Q: The target is the co-chaperone DjlA N-terminal domain-containing protein from Pseudomonadaceae.

Target sequence: MLKTLKALFDRSEDDGRTPPGVEVAAAALLIEIGRADYESEAEEQKAIIEAIRLGSGLEDAELASLVAAAQESAKQSTSLYEFTTLINAQYSMNEKFALIEALWQVAAADGDIHKYEDHLIRRIAELLYVPHSDFIRAKLKVLGT

Starting minibinder: SANEFFRLLAELITALKKRRPSSEIAETAYRLVQAIQRLTGGDREKTKRMLSATLALLFEFLRMKQ

A: All structures and binding outcomes here are computer predictions, not measurements.

Q: Tighter or looser binding with serine in place of the binder's Leu51?

A: Looser, by prediction. Leu51, in helix 3, rests against target Ile52 and Leu66. The serine design has no reliable pose, but a small polar side chain probably covers that greasy patch poorly. The starting design remains the parent sequence.

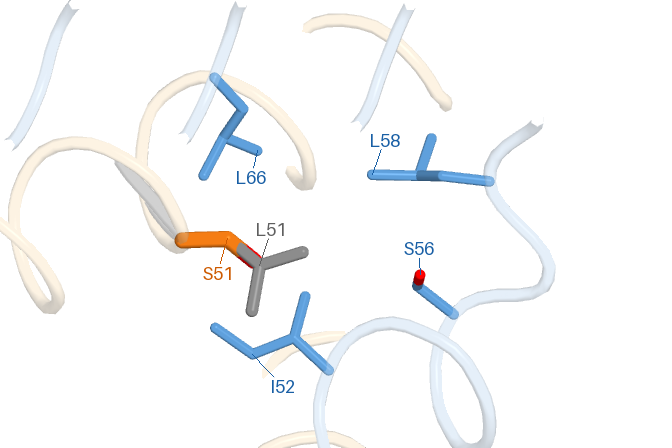
Serine (orange) in place of Leu51 (gray), overlaid on the parent's pose, with target Ile52, Ser56, Leu58 and Leu66 (blue). In every panel, a dashed line is a polar contact in that particular model; the text goes by what most predictions agree on, which may be fewer bonds.

Q: Is the binder worse than the parent sequence with isoleucine in place of Leu51?

A: Yes, it is predicted to bind worse, and again its placement is uncertain. Isoleucine is also hydrophobic, so the fit against target Ile52 and Leu66 may depend on leucine's shape. Leu51 stays.

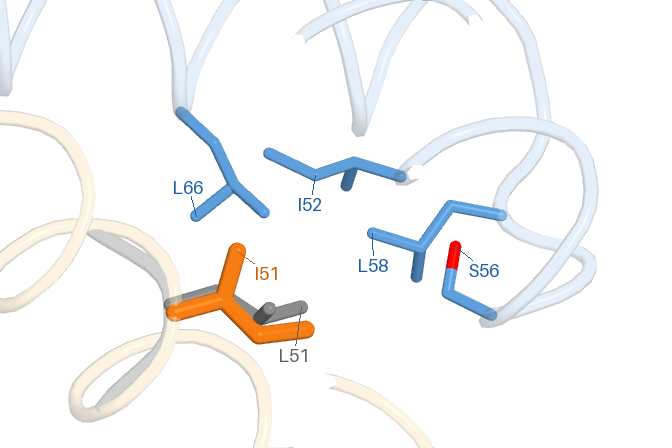
Isoleucine in place of Leu51, with target Ile52, Ser56, Leu58 and Leu66.

Q: What does arginine in place of Gln37 do to affinity?

A: It leaves predicted affinity about the same. Either residue in this helix 2 position hydrogen-bonds to the backbone of target Gly55, so the charge seems to add little. Gln37 is retained.

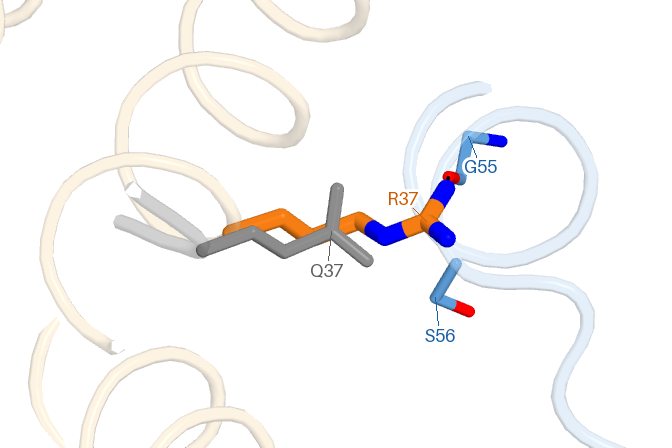
Arginine in place of Gln37, with target Gly55 and Ser56.

Q: Should isoleucine in place of Leu16 go into affinity maturation?

A: No; it seems to undermine modelled binding. Leu16, in helix 1, lies against target Glu44 and Ile48, whereas the isoleucine design cannot be placed with confidence. Branching closer to the backbone may spoil that fit.

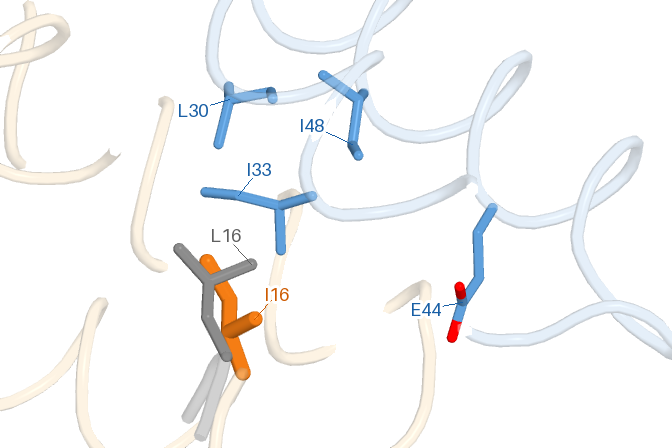
Isoleucine in place of Leu16, with target Leu30, Ile33, Glu44 and Ile48.

Q: Tighter or looser with methionine in place of Leu62?

A: Tighter, as computed, and this design becomes the parent sequence. Leu62, in helix 3, touches target Glu44 and Gln45. Methionine meets target Tyr38, Ser40, Gln45 and Ile48, and its backbone hydrogen-bonds to Ser40. Its flexible chain may settle in more easily, though the whole binder also moves, its Phe5 leaving target Phe83 for Glu23 and Ala27.

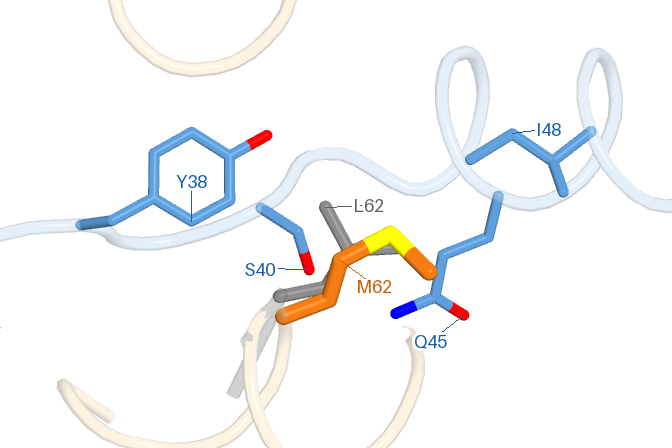
Methionine in place of Leu62, the old binder overlaid on the new pose, with target Tyr38, Ser40, Gln45 and Ile48.

Q: Does aspartate in place of Ala29 make a worse binder than this parent sequence?

A: Yes, predicted binding is worse, so Ala29 stays. This helix 2 alanine sits against target Ile48. Aspartate keeps that contact and adds target Ala51, but holding a charge against nonpolar side chains probably costs more than it gains.

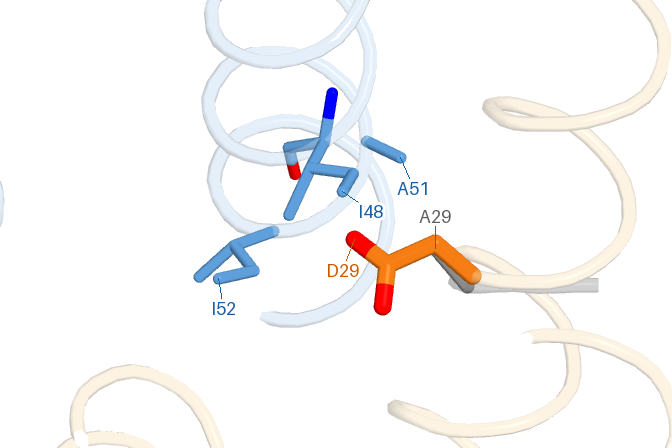
Aspartate in place of Ala29, with target Ile48, Ala51 and Ile52.

Q: What happens to affinity with arginine in place of Lys65?

A: Predicted affinity rises, and the mutation joins the parent sequence. At the end of helix 3, lysine only grazes target Glu39, while arginine forms a salt bridge with target Glu44, plausibly helped by its broad charged tip. The pose shifts too, returning binder Phe5 to target Phe83 and binder Phe6 to target Ile87.

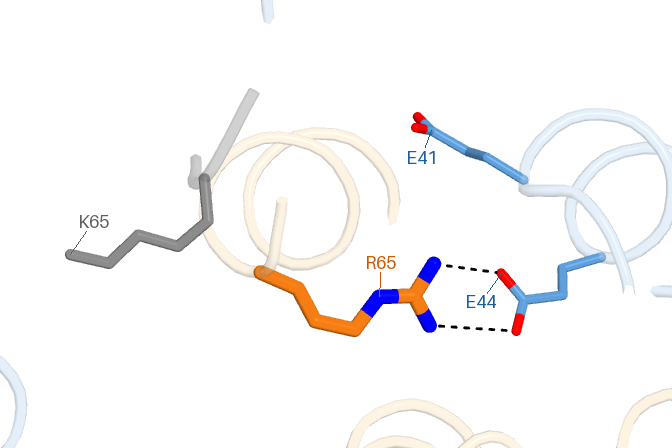
Arginine in place of Lys65, the old binder overlaid on the new pose, with target Glu41 and Glu44.

Q: Should histidine in place of Arg65 be carried forward?

A: No; it is expected to undermine binding severely. The bridge from position 65 to target Glu44 disappears, and histidine finds no lasting partner, probably because it is shorter and mostly uncharged. Binder Arg19 pairs with that glutamate instead, apparently without making up the loss.

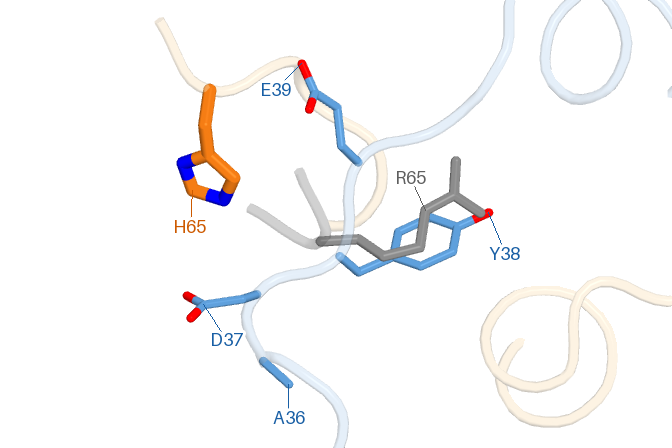
Histidine in place of Arg65, the old binder overlaid on the new pose, with target Ala36, Asp37, Tyr38 and Glu39.

Q: Tighter or looser with tyrosine in place of Asn3?

A: Neither, really, in the prediction. Asn3, early in helix 1, just brushes target Ala98, and tyrosine makes no consistent contact. The position looks peripheral, and the parent sequence is unchanged.

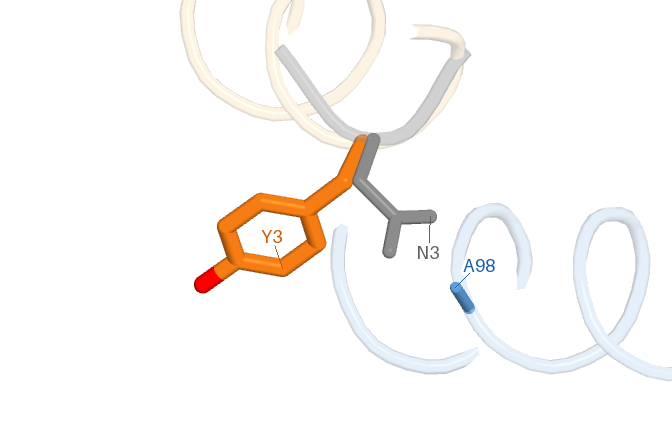
Tyrosine in place of Asn3, with target Ala98.

Q: Is the binder worse than the parent sequence with tyrosine in place of Phe6?

A: Yes, it is predicted to bind far worse, so the mutation is dropped. Phe6, in helix 1, nestles among target Ile87, Glu95, Ala98 and Leu99. Tyrosine lies against target Glu23 and Tyr91 in a shifted pose, suggesting that the original site cannot accommodate a ring lengthened by a hydroxyl.

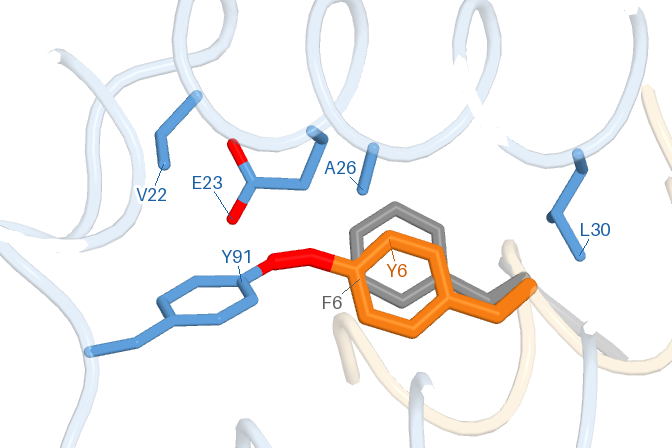
Tyrosine in place of Phe6, the old binder overlaid on the new pose, with target Val22, Glu23, Ala26, Leu30 and Tyr91.

Q: What does lysine in place of Met62 do to affinity?

A: It reduces computed affinity, so Met62 stays. In the parent sequence, methionine contacts target Glu41, Gln45 and Ile48. Lysine trades these for a hydrogen bond to Glu41's backbone and a salt bridge with target Glu44. Despite the acidic neighbours, nonpolar packing seems to be worth more here.

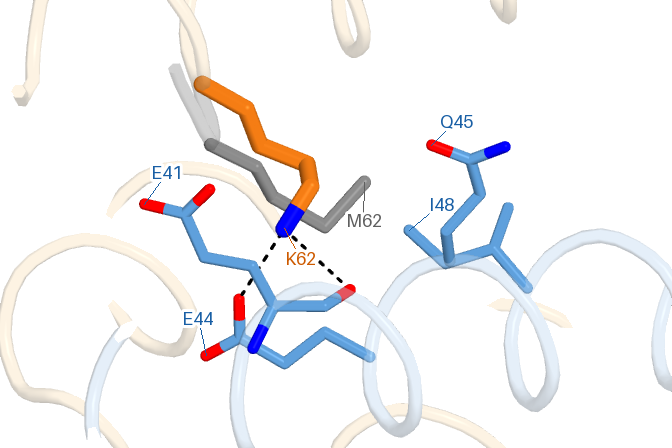
Lysine in place of Met62, with target Glu41, Glu44, Gln45 and Ile48.

Q: Does serine in place of Gln66 belong in affinity maturation?

A: It is optional; modelled binding seems unaffected. Both residues hydrogen-bond to target Glu41 from the binder's tail, so length appears to matter little. The parent sequence keeps Gln66.

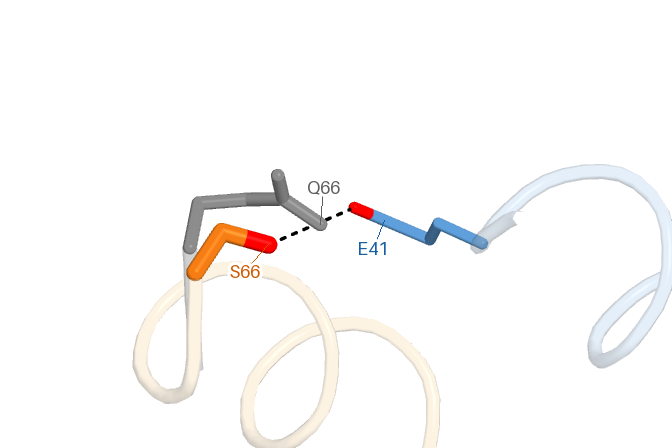
Serine in place of Gln66, with target Glu41.

Q: Tighter or looser with phenylalanine in place of Ala56?

A: Much looser, by prediction, so alanine remains. Ala56, in helix 3, fits against target Ala70 and Ser79. The ring keeps both and reaches target Leu80, but binder Phe59 loses target Ile49, and binder Glu60 loses its packing against target Ala74 and Ser77. The extra bulk probably pries its neighbours away.

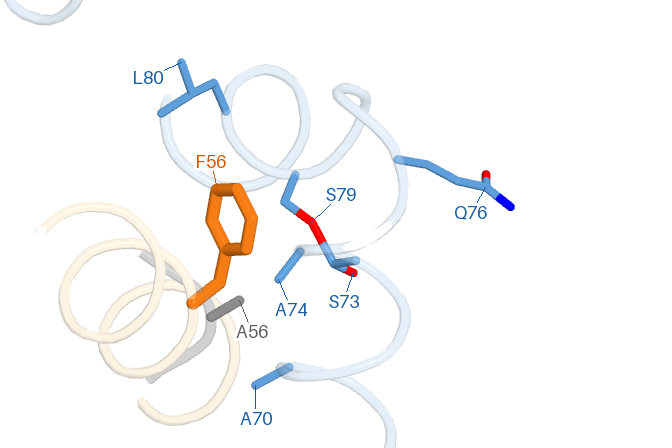
Phenylalanine in place of Ala56, with target Ala70, Ser73, Ala74, Gln76, Ser79 and Leu80.

Q: Does asparagine in place of Phe6 make a worse binder than the parent sequence?

A: No, it is predicted to bind far better, and it becomes the parent sequence. Asparagine gives up the ring's contacts with target Ile87 and Ala98 but keeps Leu99, and it hydrogen-bonds to target Tyr91 and the backbone of Glu95. The backbone of binder Ala2 also bonds to that tyrosine. A compact amide may satisfy polar groups here in a way neither aromatic ring can.

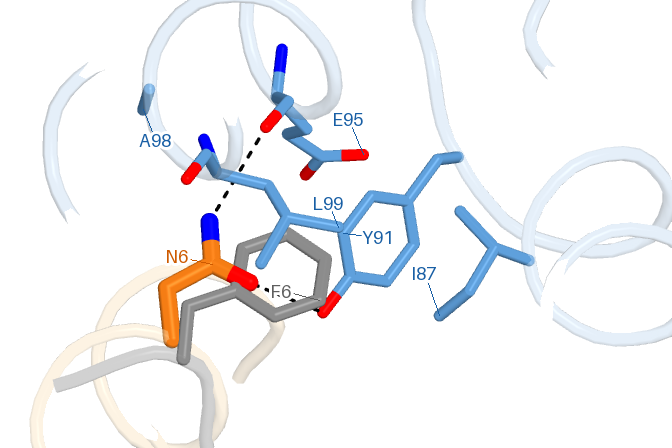
Asparagine in place of Phe6, with target Ile87, Tyr91, Glu95, Ala98 and Leu99.

Q: How does aspartate in place of Glu60 affect affinity?

A: It sharply reduces predicted affinity, so Glu60 stays. From helix 3, glutamate touches target Ser77 and hydrogen-bonds to Ser79. Aspartate instead touches target Ala74 and forms a salt bridge with Arg35, in an altered pose that takes binder Phe5 off target Phe83. The charge is the same, so the shorter reach is the likely cause.

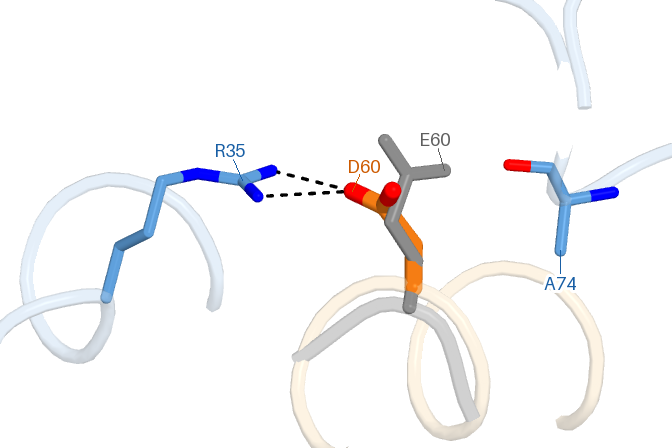
Aspartate in place of Glu60, the old binder overlaid on the new pose, with target Arg35 and Ala74.

Q: Tighter or looser with methionine in place of Ile13?

A: Tighter, as modelled, and the mutation is kept. Ile13, in helix 1, contacts target Val106. Methionine reaches target Leu103 as well, perhaps filling that hydrophobic patch more fully. Nearby, binder Lys17 gains a contact with target Asp110 and a hydrogen bond to the backbone of Asp112.

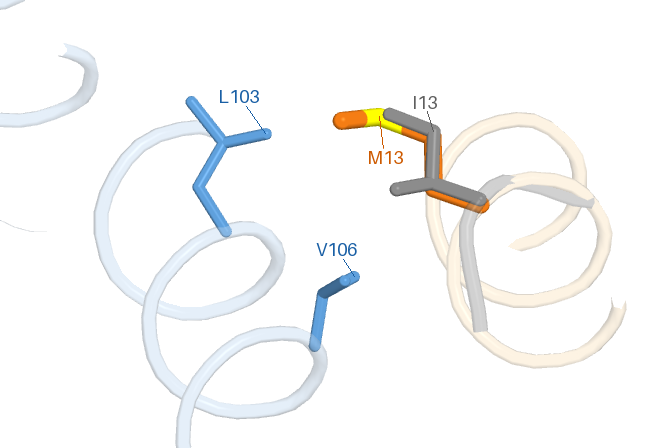
Methionine in place of Ile13, with target Leu103 and Val106.

Q: Which design ranks highest overall?

A: The one combining Asn6, Met13, Met62 and Arg65. It is predicted to bind far better than the starting design, with a confidently modelled interface.

Its sequence: SANEFNRLLAELMTALKKRRPSSEIAETAYRLVQAIQRLTGGDREKTKRMLSATLALLFEFMRMRQ

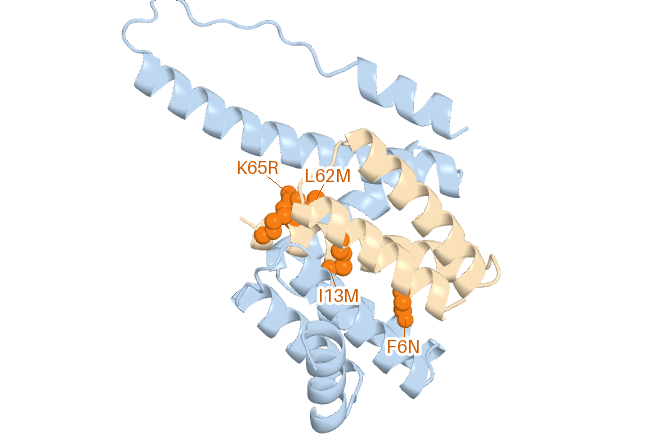
The whole final complex, with the target pale blue, the binder pale orange and side chains that differ from the start as orange spheres.

Q: What does this target want from a binder?

A: The predictions favor a closely fitted nonpolar core: leucine at binder position 51 against target Ile52 and Leu66, leucine at 16 and methionine at 62 against target Ile48, and methionine at 13 against target Leu103 and Val106. Small alanines suit binder positions 29 and 56. Binder Phe5, Leu9 and Leu57 also cover target Phe83, though no mutation tests them.

Around that core, they favor polar side chains with suitable reach: asparagine at 6 for target Tyr91 and Glu95, glutamate at 60 for target Ser79, and arginine at 65 for target Glu44. Binder positions 3, 37 and 66 each tolerate the one alternative tried.

The largest predicted losses come from tyrosine at 6, phenylalanine at 56, aspartate at 60 and histidine at 65. The predictions also argue against isoleucine at 16 or 51, serine at 51, aspartate at 29 and lysine at 62.